# Changing a minibinder against a CaMKII association-domain protein

The target is a calcium/calmodulin-dependent protein kinase II association-domain-containing protein from Zetaproteobacteria, possibly just one domain of it.

Target: MRYILLLVALFFSACTDLDKSQIDELLDQRNASISQKNIETYTDLLSQSYLDNAGHEAIKSMQHIFATFEKIEMVSRDRRIQINGKNHAICEQTYVLKVFSDNEWRKMVKREQLKFERENGHWKISSGL

Starting binder: EEEEEFVKFLEEVIEKAKKGEASLSELKYALLGFFPFSSSPDEKPSPKLKKLFFEFFEFLNSQ

This is the structural model for those sequences.
Amino acid sequence: MRYILLLVALFFSACTDLDKSQIDELLDQRNASISQKNIETYTDLLSQSYLDNAGHEAIKSMQHIFATFEKIEMVSRDRRIQINGKNHAICEQTYVLKVFSDNEWRKMVKREQLKFERENGHWKISSGL
Amino acid sequence: EEEEEFVKFLEEVIEKAKKGEASLSELKYALLGFFPFSSSPDEKPSPKLKKLFFEFFEFLNSQ
Repeated sequence: MRYILLLVALFFSACTDLDKSQIDELLDQRNASISQKNIETYTDLLSQSYLDNAGHEAIKSMQHIFATFEKIEMVSRDRRIQINGKNHAICEQTYVLKVFSDNEWRKMVKREQLKFERENGHWKISSGL
Repeated sequence: EEEEEFVKFLEEVIEKAKKGEASLSELKYALLGFFPFSSSPDEKPSPKLKKLFFEFFEFLNSQ
């Protein structure tokens, strides 16, 4: 009886740790896609539900930013990931966006909340609807 | 607070742009202000800021 409870606890913790690791990696890929101005990779990280609603306008705005600035650097810190069941998650993080144009760097620092849903077995950035 | 300061800046840039007086740097900085709303699906601008975004992009597209 005691060993069954320990096995269940270990299994539950391993699933949550895997989900947090996958979301961590997703957000690192998002930072990289923005820094590399890779709109295709960036778009692939978004849920289809978001893309079908408001995501197309968000993509257009991001493309304008990619086209406007010569260099873009995005990193994040203080990442707090909460798994809300099998198919939902939330992350709070601070991002630092640096853009270069006209021989000048500009910086923006913001605290954001992102929501995630699992779509066909893959975590995606979603809207809260 | 920060949104109010950006709203004032964006209003000034739009008015200067209509007169042909906005610098390229001012236009680029105004565009950068949209990033939080492009990157974060649940980040919503106030109604006033949303109206200014429409005005700004209408102006840019007419050029």

None of these binders was made or assayed, and all structures and binding effects are predictions.

## Step 1: S38A/F53H

Binder S38, in helix 2, hydrogen-bonded through its backbone to target Y42, while F53 in helix 3 had no steady contact. In the model, S38A/F53H appeared to improve binding greatly, and it became the template.

A38 kept the backbone bond and packed on target S61. H53 lay against target E57 and hydrogen-bonded to S61, and binder N61 gained a bond to target H64. Alanine favors helices and histidine offers polar atoms that phenylalanine lacks, so either change could have helped.

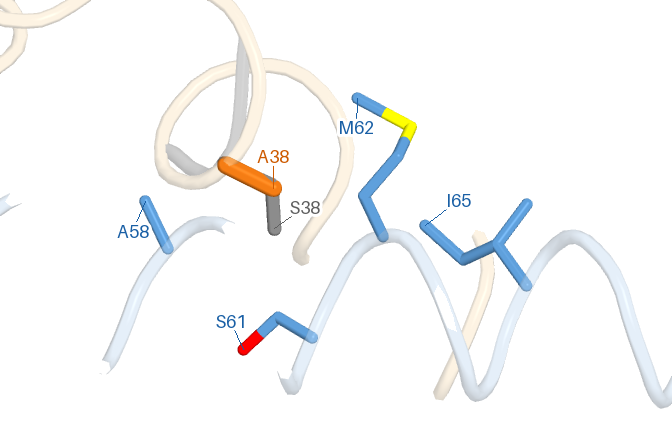
S38A beside target A58, S61, M62 and I65, with the old side chain gray, the new one orange and target residues blue. Throughout, dashed lines are the polar contacts of just the one model drawn; the discussion ignores those that don't recur across predictions.

## Step 2: A38R

Binder A38 sat against target S61, its backbone bonded to Y42. Given A38R, the model expected sharply diminished binding, so the template stayed.

No reliable pose emerged. A long, charged arginine probably could not fit where a methyl group had rested.

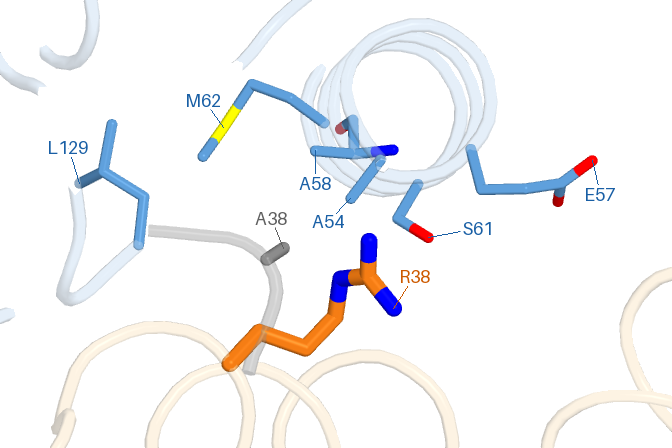
A38R with target E57, A58, S61 and M62 nearby.

## Step 3: Y29Q

Binder Y29, in helix 2, hydrogen-bonded to target E104 and leaned on R106. Y29Q was a predicted gain for binding and joined S38A/F53H in the template.

Q29 hydrogen-bonded to R106, and binder L32 now also reached target M108. A slim amide that accepts a bond from arginine may suit this polar edge better than a ring.

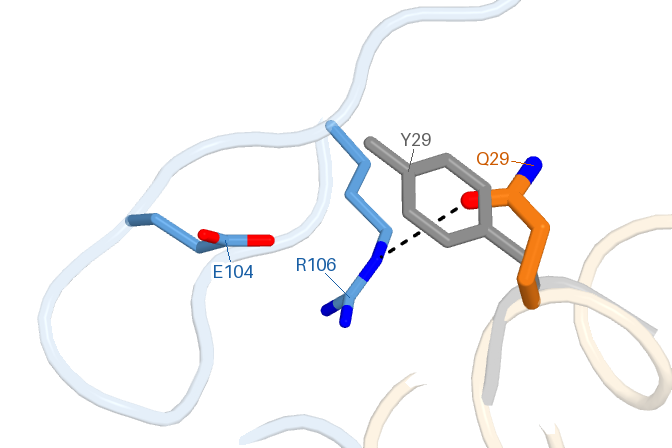
Y29Q next to target E104 and R106.

## Step 4: E3S/Q29W

Binder E3, in helix 1, made no lasting contact, and Q29 bonded to target R106. For modelled binding, E3S/Q29W was harmful and was set aside.

S3 stayed off the target. W29 covered target F69, V99 and R106, but the hydrogen bond went, and binder L32 lost R106 and M108. The indole may have competed with L32 for the same surface, though E3S could also have contributed.

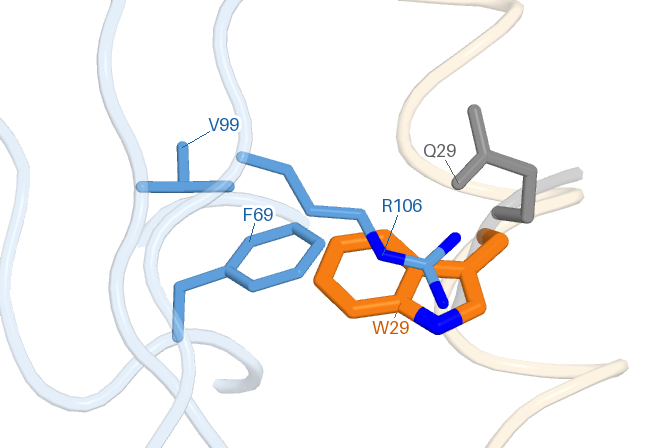
Q29W with target F69, V99 and R106.

## Step 5: F35H

Binder F35, in helix 2, filled a pocket lined by target I34, M62, I65, M74, Y95, L97 and M108. The F35H variant was one to drop, with far worse predicted binding.

The model could not place it with confidence. Histidine keeps a flat ring, but burying its nitrogens in such a greasy pocket is likely costly.

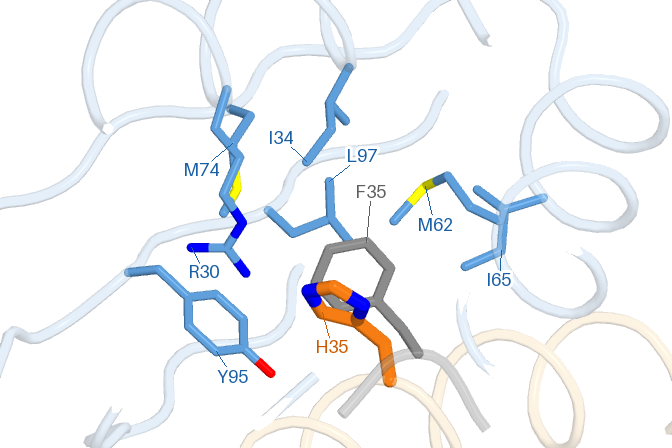
F35H among target I34, M62, I65, M74, Y95 and L97.

## Step 6: Q29W/F57Y

Binder Q29 bonded to target R106, and F57 in helix 3 rested on S61 and H64. With Q29W/F57Y applied, the interaction was expected to weaken, and the template was kept.

W29 spread over target F69, V99, S101, E104 and R106, while Y57 held only H64. Binder K50 gained a salt bridge to target E57, but binder L31 came off H64 and I65. The added contacts apparently did not repay those lost, and either change could be responsible.

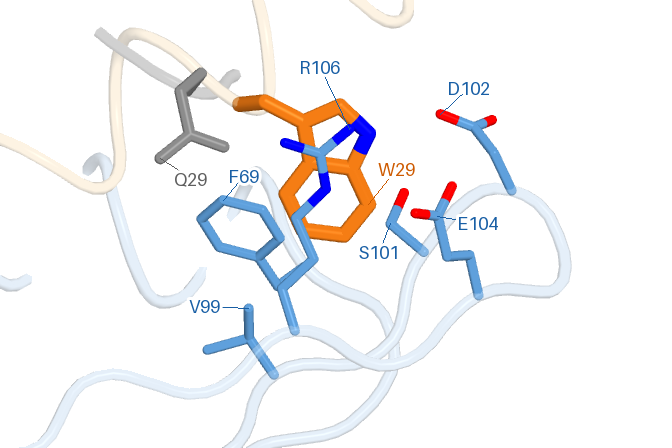
Q29W near target F69, V99, S101, E104 and R106.

## Step 7: P36V

Binder P36, in helix 2, packed against M108 and K110 on the target's sheet. P36V appeared to impair predicted binding severely and was discarded.

Its placement was uncertain. Valine is similarly sized and nonpolar, so proline probably mattered for the backbone shape it imposes next to F35.

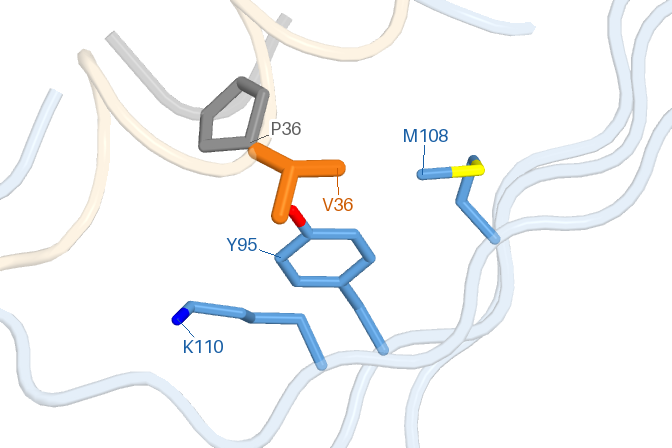
P36V beside target Y95, M108 and K110.

## Step 8: Q29W/P36V

Binder Q29 bonded to target R106, and P36 lay on M108 and K110. Given Q29W/P36V, the model expected greatly diminished binding, leaving the template in place.

The binder shifted. W29 touched R106 and M108, and V36 kept proline's partners while adding a backbone bond to K110. However, binder F35 lost target I34 and M74, which suggests a less well seated ring. Tryptophan did not rescue P36V.

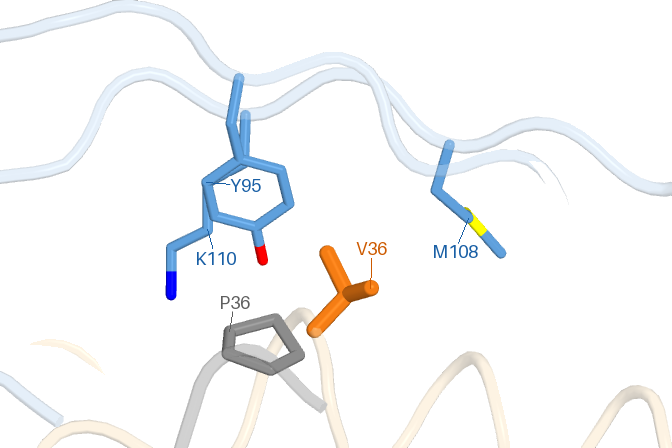
P36V in the Q29W/P36V variant, with target Y95, M108 and K110.

## Step 9: F35V

Binder F35 spanned the target's hydrophobic pocket. F35V was a large predicted loss for binding and was not kept.

V35 still touched target I65, Y95 and L97 but fell short of I34, M62, M74 and M108. Binder L32 also lost target F69. Being nonpolar was evidently not enough without the volume to fill the pocket.

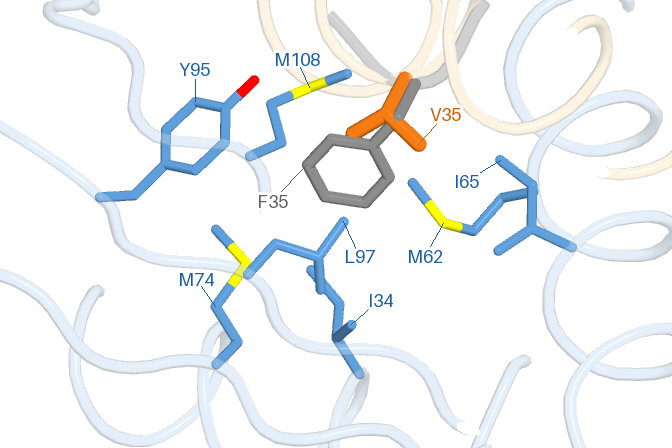
F35V with target I34, M62, I65, M74, Y95, L97 and M108.

## Step 10: F35K

The ring of binder F35 sat among nonpolar target side chains such as M62, I65 and L97. For computed binding, F35K was very harmful, so phenylalanine stayed.

No dependable pose was found. Lysine has the reach, but it would likely bury an unpaired charge. With histidine and valine, this pointed to a need for both bulk and hydrophobicity.

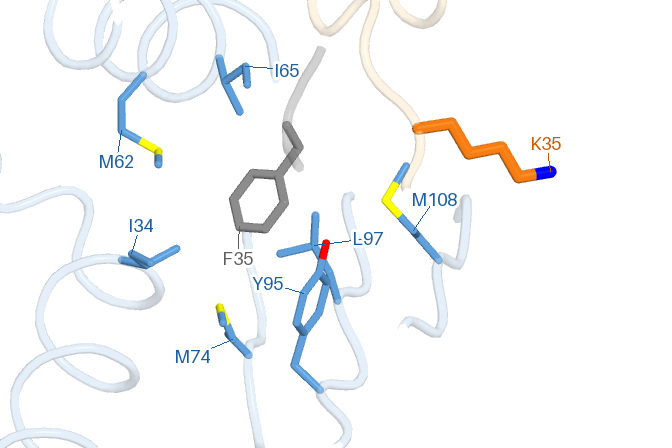
F35K laid onto the template's pose, among target I34, M62, I65, M74, Y95, L97 and M108.

## Step 11: Q29W/S46K

Binder Q29 bonded to target R106, while the loop residue S46 had no regular partner. The Q29W/S46K variant was predicted to bind worse and was dropped.

K46 found no partner either. W29 packed on target F69, V99, E104 and R106, as binder S25 lost its bond to R106 and L32 lost R106 and M108. Tryptophan was never tried alone, but setbacks alongside different companion changes suggest that it disturbed its neighbors.

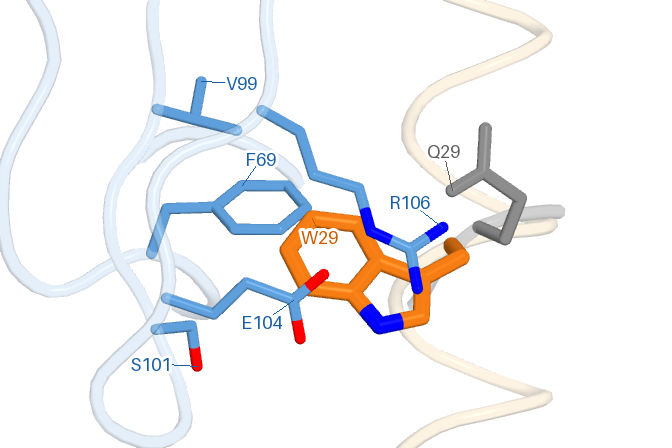
Q29W beside target F69, V99, S101, E104 and R106.

## Step 12: E55S

Binder E55, in helix 3, had no steady contact with the target. With E55S applied, predicted binding persisted about unchanged, and so did the template.

S55 was likewise out of contact, presumably leaving the interface indifferent to the lost charge.

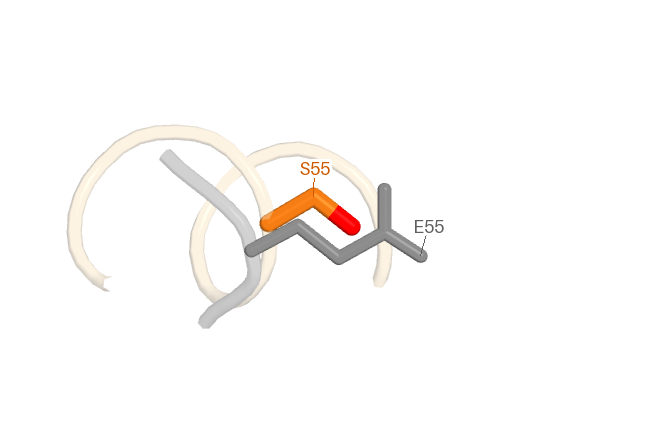
E55S, with no target residue close enough to draw.

## Step 13: F9E/K50I

Neither binder F9 in helix 1 nor K50 in helix 3 touched the target consistently. F9E/K50I appeared to impair modelled binding badly and was rejected.

E9 remained off the interface and I50 packed on target E57, while binder L31 lost target H64 and I65. These contacts hardly explain so large a drop. Glutamate may have disrupted the binder's own core, or losing a lysine near acidic E57 may have hurt.

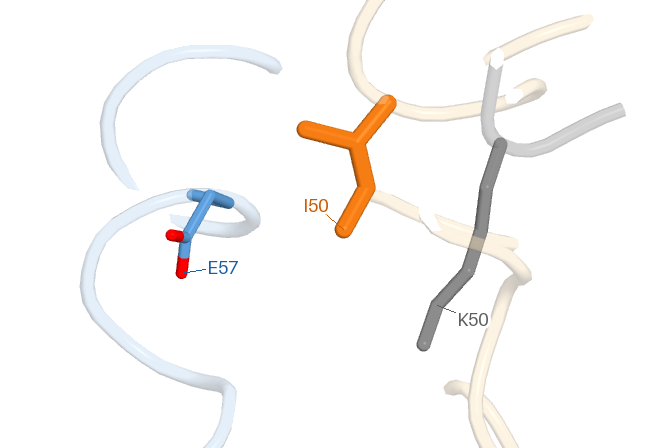
K50I next to target E57.

## Step 14: P36V/P41A

Binder P36 rested on target M108 and K110, and P41, in the loop after helix 2, nestled against Y50, I125, S126 and S127. Given P36V/P41A, the model expected much diminished binding, and both prolines stayed.

There was no trustworthy pose. P36V had done that alone, so this step says little about alanine at 41.

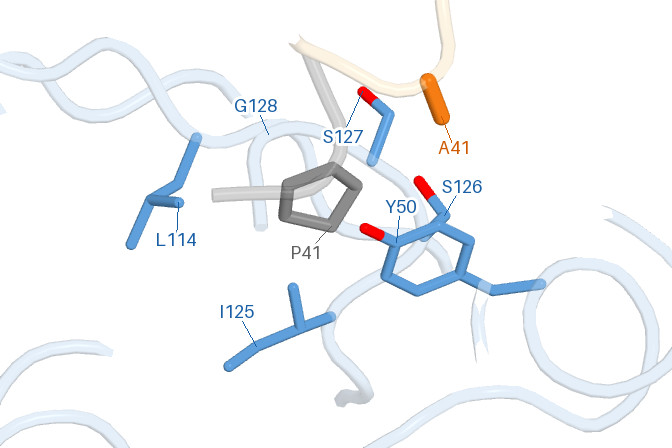
P41A with target Y50, L114 and I125 through G128.

## Step 15: F37K

Binder F37, in helix 2, only grazed target A58. F37K was a major predicted loss for binding and was not carried forward.

The binder docked differently, with K37 against target E104. Since F37 had offered the target so little, it may have been supporting the binder's own shape. The new charge could also have favored another orientation.

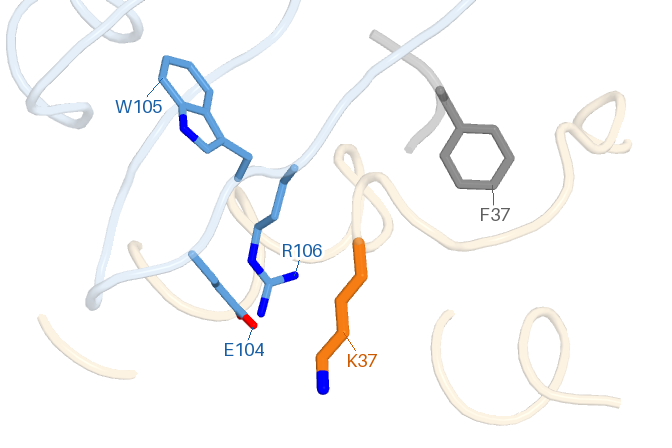
F37K near target E104, W105 and R106, with the template laid onto the variant's pose.

## Step 16: P41Y

Binder P41 fitted against target Y50 and I125 through S127. For predicted binding, P41Y was strongly harmful, and the template stood.

Y41 kept only Y50 of those partners and made a backbone-to-backbone bond with target G128. Binder S40 lost its bond to target E112, and D42 its salt bridge to K115. The larger, less constrained residue probably pulled the loop out of position.

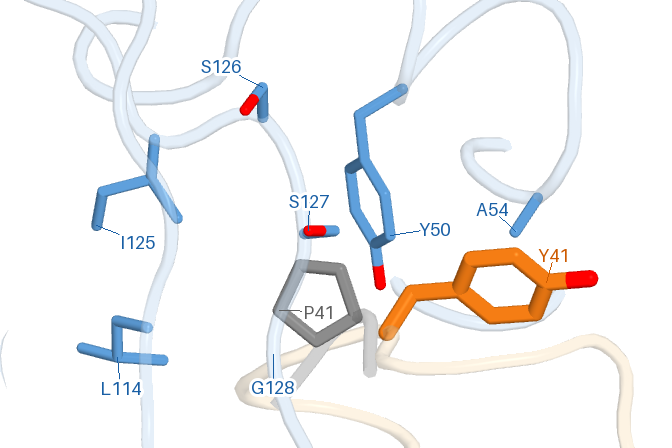
P41Y beside target Y50, A54, L114 and I125 through G128.

## Step 17: L31Y/F37Y

Binder L31, in helix 2, packed on target H64, I65 and T68, while F37 brushed A58. The L31Y/F37Y variant came out about even in predicted binding and did not replace the template.

Y31 traded H64 for F69, and Y37 made no steady contact. Binder S25 and Q29 lost their bonds to target R106, but S25 gained one to E104 and binder K28 packed on R106. Gains and losses seemingly balanced. Tolerance of tyrosine at 37 fits a structural role for that ring.

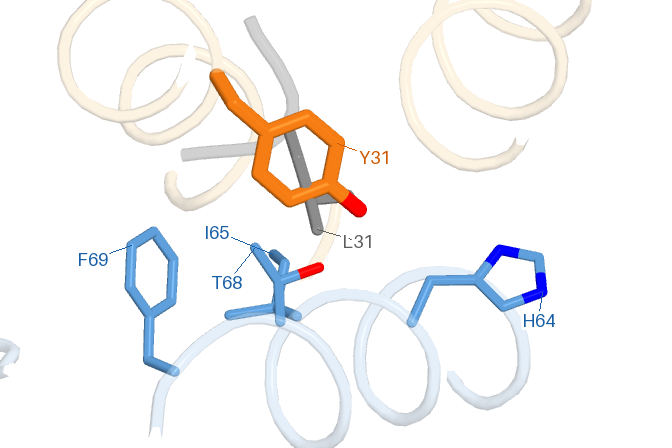
L31Y with target H64, I65, T68 and F69.

## Step 18: A38Y/K44F

Binder A38 touched target S61 and bonded to Y42, while K44 in the loop just skimmed L129. With A38Y/K44F applied, binding was expected to weaken greatly, so neither change was kept.

Y38 packed on target E57, A58 and S61 and hydrogen-bonded to S61, while F44 scarcely reached E57. The backbone bonds from binder 38 to target Y42 and from S39 to R30 disappeared. As with arginine, bulk at 38 probably kept the backbone from settling, although K44F may share the blame.

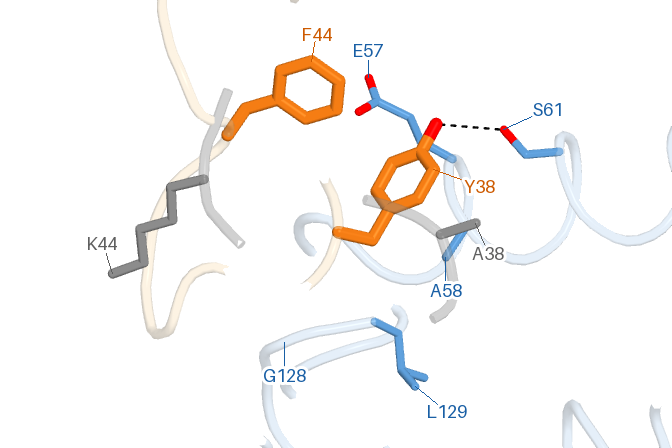
A38Y/K44F near target E57, A58, S61, G128 and L129, with the template laid onto the variant's pose.

## Step 19: L32Y

Binder L32, in helix 2, was tucked against target F69, V99, R106 and M108. L32Y appeared to impair computed binding drastically and was discarded.

The model settled on no convincing pose. A rigid ring with a hydroxyl was probably too large and polar for this recess.

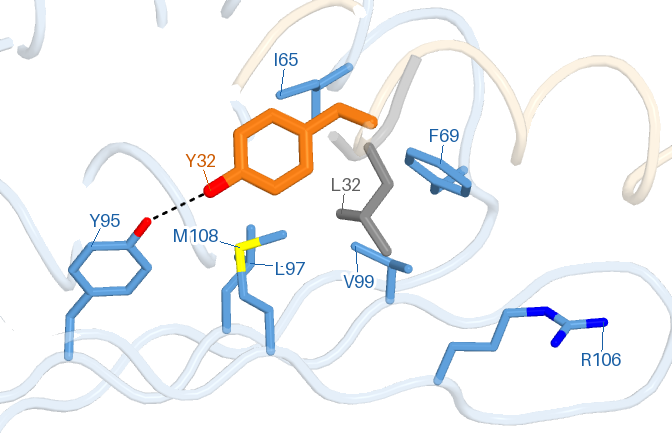
L32Y among target I65, F69, L97, V99, R106 and M108.

## What this target wants from a binder

The best design was the step 3 template, S38A/F53H/Y29Q, predicted to bind far better than the start.

Final binder: EEEEEFVKFLEEVIEKAKKGEASLSELKQALLGFFPFASSPDEKPSPKLKKLHFEFFEFLNSQ

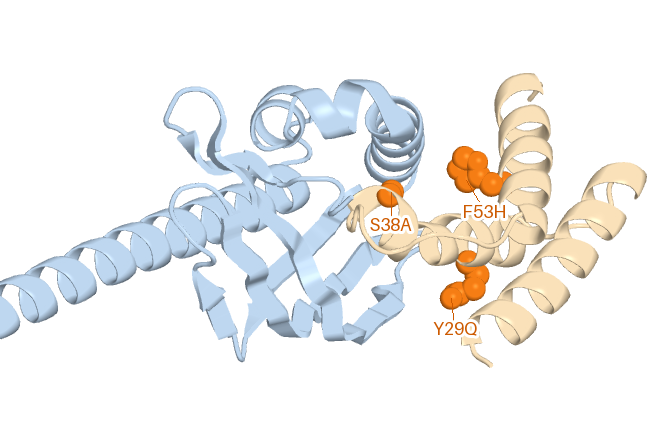
The final complex, with the target pale blue, the binder pale orange and the changed side chains as orange spheres.

The predictions favored a hydrophobic center on binder helix 2: a large nonpolar ring at 35 for the pocket around target M62, I65, Y95 and L97, and leucine at 32 against F69 and V99. Position 31 was more forgiving, accepting tyrosine alongside F37Y. Prolines at 36 and 41 and an aromatic at 37 were preferred, probably to shape the binder. A small residue at 38 went with backbone bonds to target Y42 and R30.

Around that center, the predictions favored polar partners: binder Q29 for target R106 and, in combination with A38, H53 for S61. The best model also paired binder S25 with target R106, K28 with D102, S40 with E112, D42 with K115, E2 with K110 and N61 with H64, though none of those binder residues was varied.

The predictions argued against small or polar residues at 35, bulk at 32, 38 or 41, valine at 36, lysine at 37 and probably tryptophan at 29. Positions outside the interface were not automatically safe, as F9E/K50I suggested, and new contacts did not help when established ones were lost.